Target: 50S ribosomal protein L18, from Caesalpinioideae; the sequence shown may be one domain of it: MGEKRYLLRLFISAKHITANVMDESSCRIVATASTVEHAIKDAFDAKASASAIGEVLAMRLKSEGLGSGVHIDATREIQNKELHSCPKAWAILNAMRNRGFRIVLPHHNSNSYSS
Starting binder, an antibody Fv with heavy chain (H:) and light chain (L:), each numbered sequentially from its first residue: VH: QVQLVQSGAEVKKPGSSVKVSCKASGYTFTDHFIHWVRQAPGQGLEWIGWIDADDGETEYNEKFKGKATITADESTNTAYMELSSLRSEDTAVYYCARQGDKMILDYWGQGTLVTVSS VL: DIQMTQSPSTLSASVGDRVTITCRSSQSISDSNVGIYVEWYQQKPGKAPKLLIYKASKLQSGVPARFSGSGSGTEFTLTISSLQPDDFATYYCFQYSIFGMTFGQGTKVEVK

Computed backbone of the complex, before any changes:
């Protein structure tokens, strides 16, 4: 049984934020949170949308059985979409980290190993 | 040309509030966040927070939660920062800065001196 | 929160000198995969700061080539290869990461 990898995907536009976590081995989406959902609109206003998405996503991951200490890999998403200068992306990630998830991020390589 | 023009210097009494404006021009206001940064006399820079000019979402440095409130008015291309319950320690120059596409703070306003004294 | 500590706090130099300023993060690498992105700003008295370097090593448009940045992990440097009269100023590192955004305390480069 190989180590499971959970990949974060972020879709941030002018009007909406959608984030999901995918099980890499099965290509199934484990949990999604989006600002288009009535429940999130009712619970949060536009001023808190990015942080709220991260918190809701974290809660949904926990309801799927993924608890504290689980690694969520954002490396590819940050690099491929150049999200390093996107404060809303960092707000989502920090909300998930505050709920106990370990966020894997890009870092400068100097012969270090990712394991 | 991208330009951020801030409101003029303010002298305030302890316990009052002040609202600093930052009027943007030369770009589409809603496409870029506005950050606020403070610098007390003779001191370094401190990041206060940002606002998404499109939807009003904000994030604050924990030190400034409850002290600063950042807003934006896209109809006038103006961002605002209000400081409440002013104390002498709040005396500083306050800057607004635009977030760039690849970097955080690419264009800066001229700064607004807020002086709090009895 | 991440602290960013610059060294030296003050540096006396002459025109033509090579100047190096260091910025070090308080974040422990052993506990997490933390990506820290660093920018460098120049500020002259009475003026707003000006961006020099972003993403640790990328030179902002219009900034002279004598400025360069390097570093990774928790330690970053700004180098001025041959100091010019216009370079006497205060320099700030600025980090952003999952832990937020933080300026270093600044390094004043003054005339020897």
């Amino acid at each position: 049984m190989g180590e499971k990898r959970y990949l974060l995907r972020l879709f941030i536009s002018a009007k909406h934020i959608t984030a999901n976590v995918m099980d890499e081995s099965s290509c199934r989406i484990v949990a999604t949170a989006s600002t288009v959902e009535h429940a999130i609109k009712d619970a949060f206003d536009a001023k808190a949308s990015a942080s709220a998405i991260g918190e809701v996503l974290a809660m949904r991951l926990k309801s799927e059985g993924l608890g504290s200490g689980v690694h969520i890999d954002a490396t590819r998403e940050i690099q491929n979409k150049e999200l390093h200068s996107c404060p809303k992306a960092w707000a989502i990630l920090n909300a998930m980290r505050n709920r106990g998830f370990r966020i894997v991020l890009p870092h400068h390589n100097s012969n270090s190993y990712s394991s | 040309q991208v330009q951020l023009v801030q409101s003029g210097a303010e002298v305030k009494k302890p316990g009052s509030s002040v609202k600093v404006s930052c009027k943007a021009s030369g770009y589409t206001f809603t496409d870029h966040f506005i950050h606020w940064v403070r610098q007390a006399p003779g001191q370094g820079l401190e990041w206060i927070g940002w606002i998404d000019a499109d939807d009003g979402e904000t994030e604050y440095n924990e030190k400034f939660k409850g002290k600063a409130t950042i807003t934006a008015d896209e109809s006038t291309n103006t961002a605002y920062m209000e400081l409440s319950s002013l104390r002498s320690e709040d005396t500083a120059v306050y800057y607004c800065a635009r977030q760039g596409d690849k970097m955080i703070l690419d264009y800066w306003g001229q700064g607004t001196l807020v002086t709090v004294s009895s | 929160d991440i602290q960013m500590t610059q060294s030296p706090s003050t540096l006396s130099a002459s025109v033509g000198d090579r100047v190096t300023i260091t910025c070090r993060s308080s974040q422990s690498i052993s506990d997490s995969n933390v990506g820290i992105y660093v920018e460098w700003y120049q500020q002259k008295p009475g003026k707003a700061p000006k961006l020099l370097i972003y993403k640790a090593s990328k030179l902002q448009s219009g900034v002279p080539a004598r400025f360069s940045g390097s570093g990774s992990g928790t330690e970053f440097t700004l180098t001025i290869s041959s100091l010019q009269p216009d370079d006497f100023a205060t320099y700030y590192c600025f980090q952003y990461s999952i832990f937020g955004m933080t300026f270093g305390q600044g390094t004043k480069v003054e005339v020897k």

The structures here are computed, and so are the changes in binding, which reflect how a structure prediction model scores each variant's interface; nothing is measured in a laboratory.

### Design 1, L: position 98

What happens when L: isoleucine 98 to valine, a mutation in CDR-L3, trims one carbon from a nonpolar side chain?

Result: Predicted binding is essentially unchanged, so the starting design remains the best design so far. L: Ile98 packs against target Trp90, Leu93, Asn94, Arg97, Ile103 and Leu105. L: Val98 keeps Trp90, Leu93 and Arg97, and its backbone gains a hydrogen bond to Arg97. L: Tyr96 also comes to rest on Trp90. Valine is smaller but still nonpolar, which probably explains why the swap costs so little.

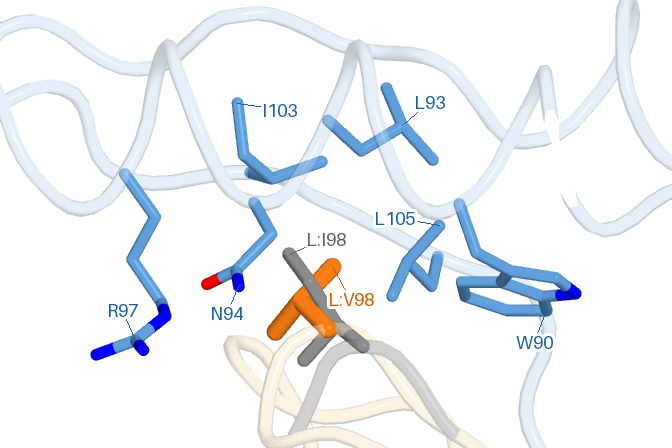
L: isoleucine 98 to valine, with the old side chain in gray, the new one in orange and target residues Trp90, Leu93, Asn94, Arg97, Ile103 and Leu105 in blue. These views use one predicted model apiece and draw its polar contacts as dashes; only those that persist from model to model count as bonds in the text.

### Design 2, H: positions 52 and 55, L: position 31

How does the interface respond to three mutations at once: H: aspartate 52 to valine and H: aspartate 55 to serine, both in CDR-H2, with L: aspartate 31 to serine in CDR-L1?

Result: This design ranks lower than the best design so far, which stays as it is. In that best design, H: Asp52 and H: Asp55 both form salt bridges with target Lys88, while L: Asp31 has no steady target contact. The variant's placement is too uncertain for its new contacts to be read. A likely reason for the drop is the loss of two negative charges facing a positive lysine, though the three mutations are not separated.

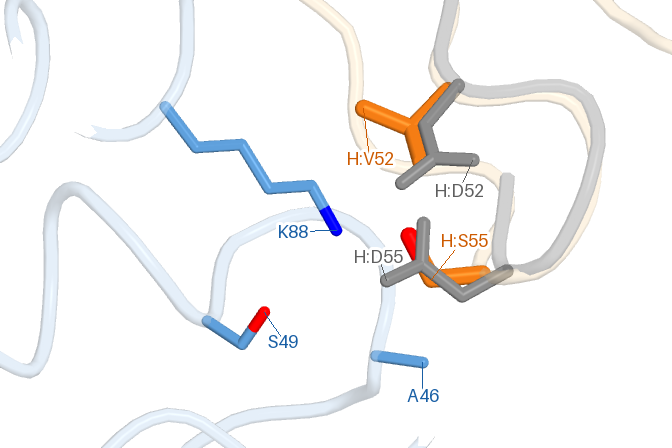
H: aspartate 55 to serine and H: aspartate 52 to valine, laid onto the earlier design's pose, with target residues Ala46, Ser49 and Lys88.

### Design 3, H: position 54, L: position 29

What do two polar replacements do: H: aspartate 54 to serine in CDR-H2, and L: isoleucine 29 to asparagine in CDR-L1?

Result: Together they are predicted to be advantageous, and both are carried forward in a new best design so far. The contacts do not explain the gain. Residue H: 54 sits only lightly against target Ala14 before and after, and L: 29 has no steady target contact in either version. Nor can the credit be divided between the two mutations.

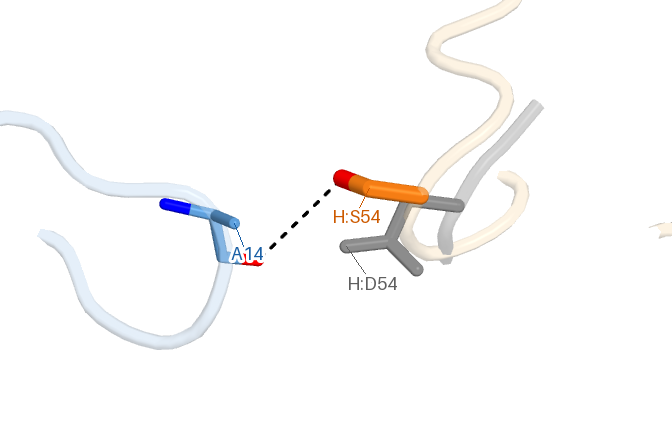
H: aspartate 54 to serine, with target residue Ala14.

### Design 4, H: position 104, L: positions 35 and 36

Can the loops take H: isoleucine 104 to glutamine in CDR-H3, along with L: glycine 35 to tryptophan and L: isoleucine 36 to leucine in CDR-L1?

Result: Predicted binding is much weaker, and none of the three is kept. In the best design so far, H: Ile104 packs on target Ser85, L: Gly35 lies lightly against Leu105 and Pro106, and L: Ile36 just reaches His108. The variant has no dependable modelled pose, so its own contacts say nothing. Putting the largest side chain where glycine has none may crowd this edge, but the mutations are not tested apart here.

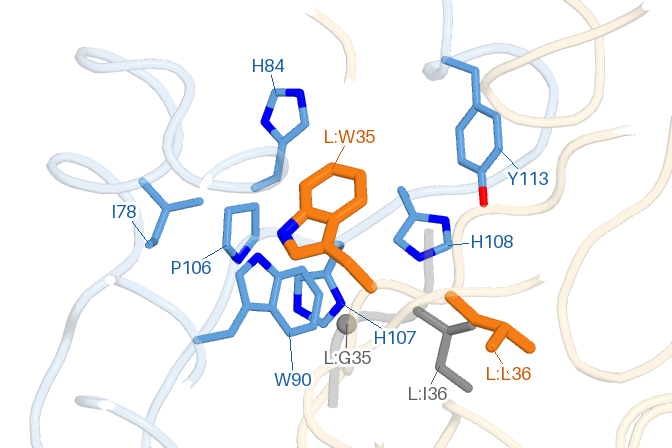
L: glycine 35 to tryptophan and L: isoleucine 36 to leucine, with target residues Ile78, His84, Trp90, Pro106, His107, His108 and Tyr113.

### Design 5, H: positions 52, 55 and 100

What if larger, uncharged side chains enter the heavy chain: H: aspartate 52 to isoleucine and H: aspartate 55 to tryptophan in CDR-H2, plus H: glycine 100 to phenylalanine in CDR-H3?

Result: The combination is predicted to be severely damaging, and the best design so far stands. There, both aspartates pair with target Lys88, and H: Gly100 lies lightly against Ser85. No trustworthy placement emerges for the variant. As in design 2, removing both negative charges opposite Lys88 is a plausible cause, but the added bulk, including that at H: 100, could contribute.

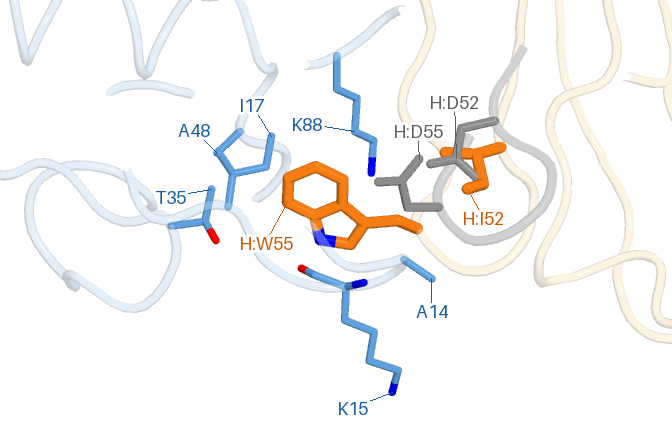
H: aspartate 55 to tryptophan and H: aspartate 52 to isoleucine, with target residues Ala14, Lys15, Ile17, Thr35, Ala48 and Lys88.

### Design 6, L: position 59

Does it matter if L: leucine 59 to serine, a mutation in CDR-L2, replaces a greasy side chain with a small polar one?

Result: The mutation is predicted to be tolerated, with binding about level with the best design so far, which is retained. Neither L: Leu59 nor L: Ser59 makes a steady contact with the target, so there is probably little at this position for the change to disturb.

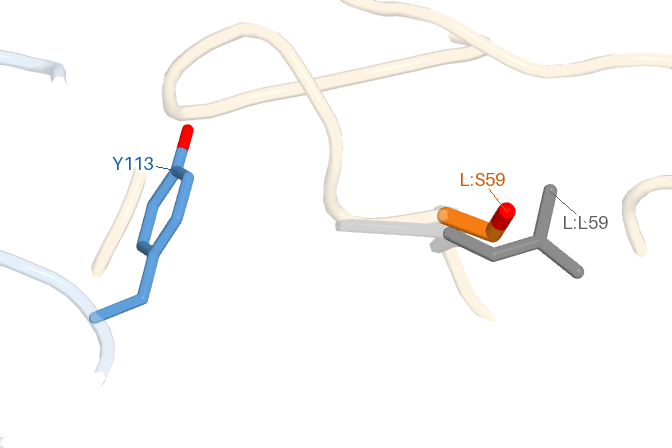
L: leucine 59 to serine, with target residue Tyr113.

### Design 7, L: position 96

How much depends on the aromatic ring removed by L: tyrosine 96 to alanine in CDR-L3?

Result: Predicted binding is reduced, and tyrosine stays in the best design so far. L: Tyr96 packs on target His84, whereas L: Ala96 only grazes Trp90. Neighbors lose ground too: L: Tyr37 no longer packs on Trp90, nor L: Ile98 on Leu105. This is a single mutation, so the drop belongs to it, most likely because alanine is too small to fill the space the ring occupied.

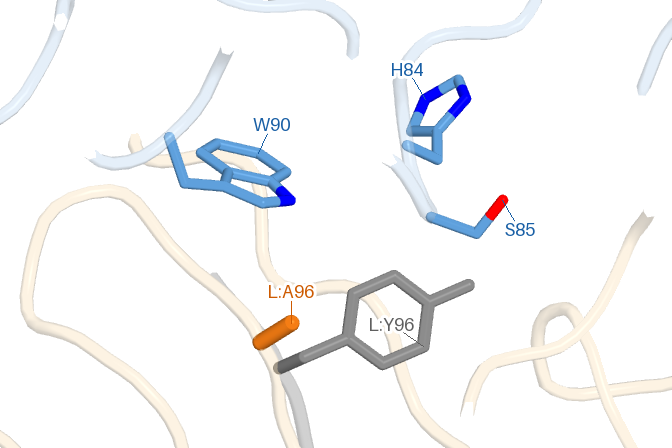
L: tyrosine 96 to alanine, with target residues His84, Ser85 and Trp90.

### Design 8, L: position 57

Does a longer polar side chain help when L: serine 57 to asparagine is made in CDR-L2?

Result: Predicted binding holds steady, and the best design so far keeps its serine. L: Ser57 lies loosely near target Asn109, Asn111 and Tyr113, while L: Asn57 packs on Ser110. One small polar side chain replaces another, and the extra contact seems to be worth little in the prediction.

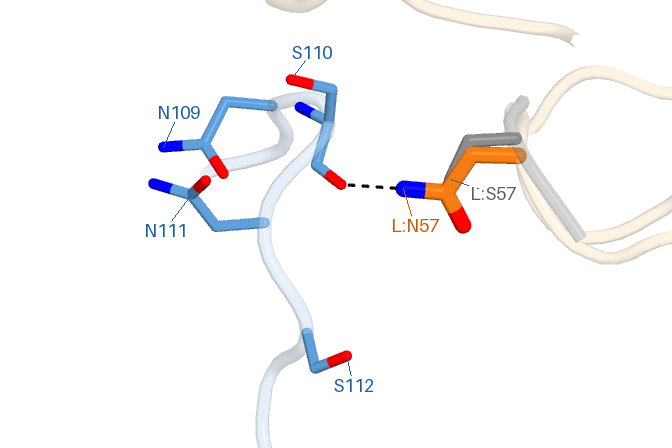
L: serine 57 to asparagine, with target residues Asn109, Ser110, Asn111 and Ser112.

### Design 9, H: position 99

What follows from shortening a side chain but keeping its amide, as H: glutamine 99 to asparagine does in CDR-H3?

Result: Predicted binding is far stronger, and asparagine 99 joins the best design so far. The residue's own contacts are the same before and after: its side chain hydrogen-bonds to the backbone of target Ser85, and it packs on Pro87. Nearby, H: Trp50 now also packs on Lys88. The shorter amide may simply fit this spot better, though the contacts account for only part of so large a gain.

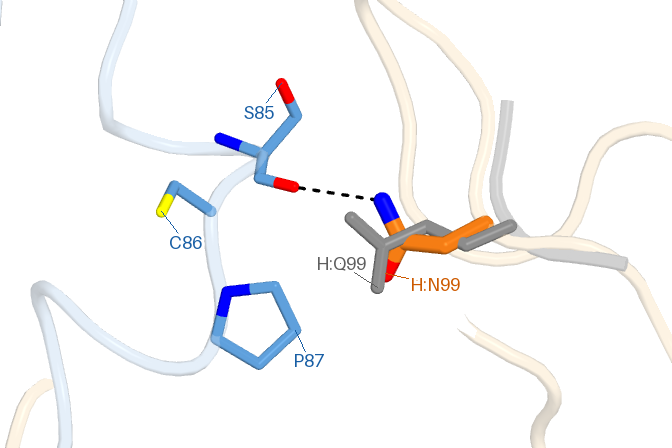
H: glutamine 99 to asparagine, with target residues Ser85, Cys86 and Pro87.

### Design 10, H: position 99

Could the same CDR-H3 position hold an aromatic ring, through H: asparagine 99 to tyrosine?

Result: This design ranks far lower, and asparagine stays. H: Asn99 bonds to the backbone of target Ser85 and packs on Pro87; with H: Tyr99 the model finds no placement firm enough to show what replaces those contacts. Since this mutation stands alone, the loss is its own, and tyrosine's much greater size is the likely problem.

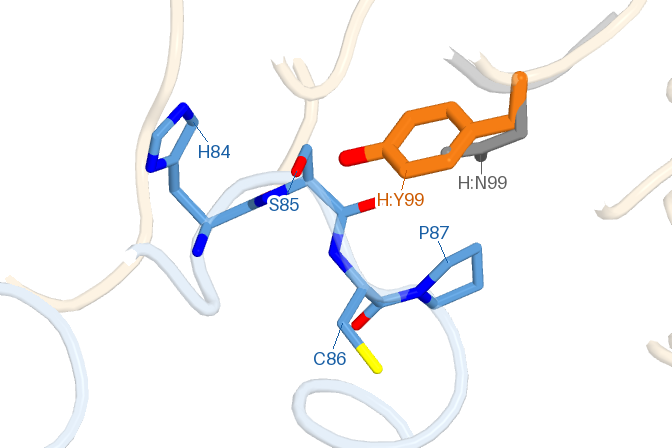
H: asparagine 99 to tyrosine, laid onto the earlier design's pose, with target residues His84, Ser85, Cys86 and Pro87.

### Design 11, H: position 57, L: positions 36 and 56

What comes of H: glutamate 57 to aspartate in CDR-H2, L: isoleucine 36 to leucine in CDR-L1 and L: alanine 56 to leucine in CDR-L2, made together?

Result: Predicted binding is improved, and all three enter the best design so far. H: Asp57 still packs on target Ser49 and Lys88 and keeps its side-chain hydrogen bond to the backbone of Ala50, but the salt bridge of H: Glu57 with Lys88 is gone. L: Leu36 gains a backbone hydrogen bond to Tyr113, while L: 56 has no steady contact in either version. Elsewhere, the H: Ser54 side chain bonds to the backbone of Ala14, and L: Asn29 packs on His108 and pairs with it backbone to backbone. These gains may outweigh the lost salt bridge, but no single mutation can claim the credit.

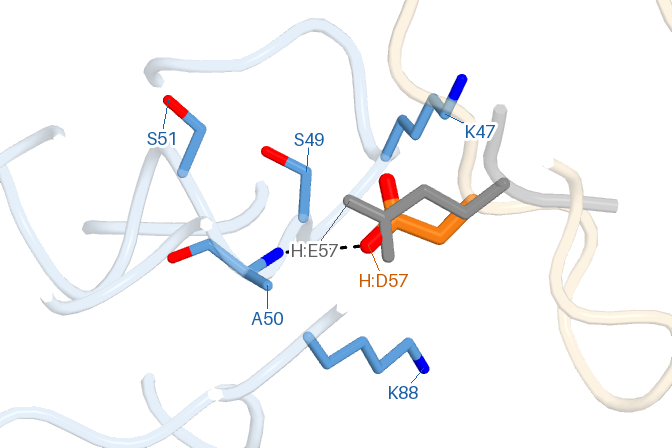
H: glutamate 57 to aspartate, with target residues Lys47, Ser49, Ala50, Ser51 and Lys88.

### Design 12, L: positions 29 and 55

Is there room for L: asparagine 29 to phenylalanine in CDR-L1, paired with L: lysine 55 to arginine in CDR-L2?

Result: The pair is predicted to be damaging, and neither mutation is kept. L: Asn29 packs on target His108 and Tyr113 and shares a backbone pairing with His108; L: Phe29 keeps only the packing on His108. L: Arg55 packs on His84 just as L: Lys55 does. L: Tyr37 gains His108, but L: Lys58 loses its bond to the Ser115 backbone, L: Ser72 loses His108 and L: Tyr96 loses Trp90. The bulkier phenylalanine is the likelier culprit, since arginine preserves both charge and contact.

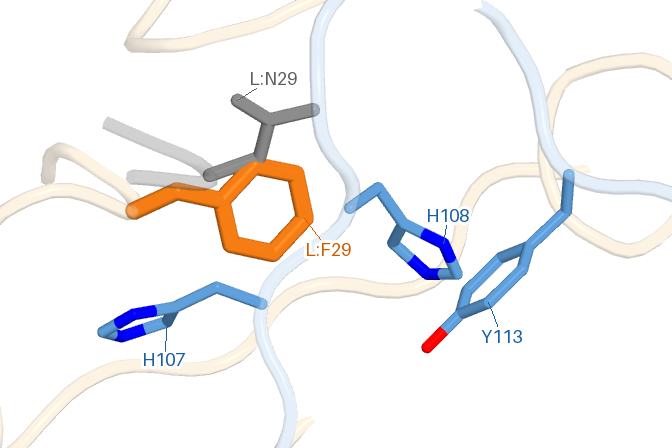
L: asparagine 29 to phenylalanine, with target residues His107, His108 and Tyr113.

### Design 13, H: position 58, L: positions 58 and 98

What is the combined effect of H: threonine 58 to alanine in CDR-H2, L: lysine 58 to glutamate in CDR-L2 and L: isoleucine 98 to threonine in CDR-L3?

Result: Predicted binding is weaker, so the best design so far is unchanged. H: Thr58 only brushes target Lys47, and H: Ala58 loses even that. L: Lys58 packs on Ser115 and bonds to its backbone, while L: Glu58 has no steady contact. L: Thr98 retains Trp90 and gains backbone hydrogen bonds to Asn94 and Arg97, but gives up the rest of isoleucine's broad packing. L: Asn33 picks up Arg102. Threonine's more polar, smaller side chain probably suits this nonpolar patch less well, though the share of each mutation is unknown.

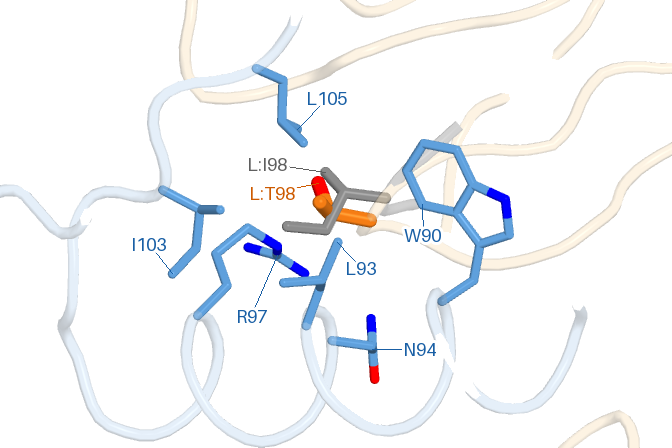
L: isoleucine 98 to threonine, with target residues Trp90, Leu93, Asn94, Arg97, Ile103 and Leu105.

### Design 14, H: position 104, L: position 35

Do two aromatic side chains find a place when H: isoleucine 104 to tyrosine in CDR-H3 meets L: glycine 35 to tryptophan in CDR-L1?

Result: Predicted binding is sharply reduced, and both are dropped. New contacts do appear: H: Tyr104 packs on target Ser85 and Pro87, with a side-chain bond to the His84 backbone, and L: Trp35 packs on Leu105, Pro106, His107 and His108. In exchange, L: Asn29 loses its packing and backbone pairing with His108, and L: Ser32 its backbone pairing with Leu105. The added bulk may displace the CDR-L1 loop, but the pair leaves the blame undivided.

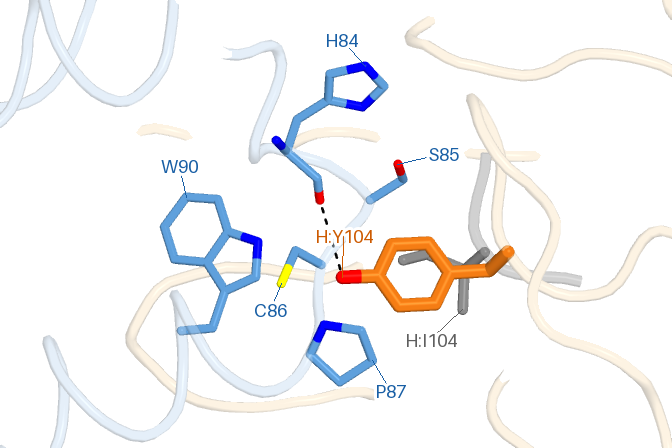
H: isoleucine 104 to tyrosine, with target residues His84, Ser85, Cys86, Pro87 and Trp90.

### The overall best

Which design finishes on top? It is design 11, predicted to bind far more strongly than the start. It carries H: serine 54, aspartate 57 and asparagine 99, with L: asparagine 29, leucine 36 and leucine 56.

Final binder, H: and L: chains: VH: QVQLVQSGAEVKKPGSSVKVSCKASGYTFTDHFIHWVRQAPGQGLEWIGWIDASDGDTEYNEKFKGKATITADESTNTAYMELSSLRSEDTAVYYCARNGDKMILDYWGQGTLVTVSS VL: DIQMTQSPSTLSASVGDRVTITCRSSQSNSDSNVGLYVEWYQQKPGKAPKLLIYKLSKLQSGVPARFSGSGSGTEFTLTISSLQPDDFATYYCFQYSIFGMTFGQGTKVEVK

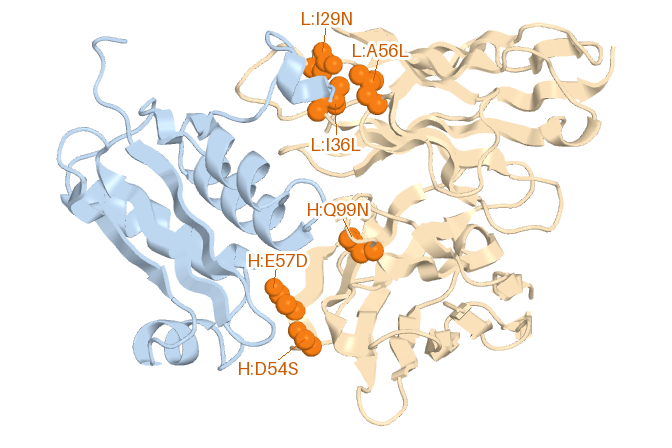
The whole final complex, with the target in pale blue, the binder in pale orange and the side chains that differ from the start as orange spheres.

### What does this target want from a binder?

The predictions favor negative charge facing target Lys88. H: Asp52 and H: Asp55 supply it, and both designs that neutralize the two together rank lower, though always with another mutation present. At H: 57, aspartate is acceptable in a favorable combination even without the salt bridge.

Around target Ser85 and Pro87, the clearest lesson is size. At H: 99, a short amide is best, glutamine is weaker and tyrosine is far worse, each shown by a single mutation. Isoleucine at H: 104 is the safe choice, since glutamine and tyrosine both appear only in poor designs, each alongside L: Trp35.

Against target His84 and Trp90, L: 96 needs its aromatic ring. L: 98 needs a nonpolar side chain: isoleucine and valine score alike, while threonine appears in a weaker combination. At the far edge, the predictions favor keeping L: Lys58 near Ser115 and L: Asn29 beside His108, with less certainty because their replacements are tested in company. L: 57 and L: 59 tolerate the changes tried.

What to avoid is bulk in tight places, most clearly at H: 99 and probably at L: 35, and the loss of acidic side chains opposite Lys88. A new contact is no guarantee either: design 14 gains several and is still predicted to bind far less well.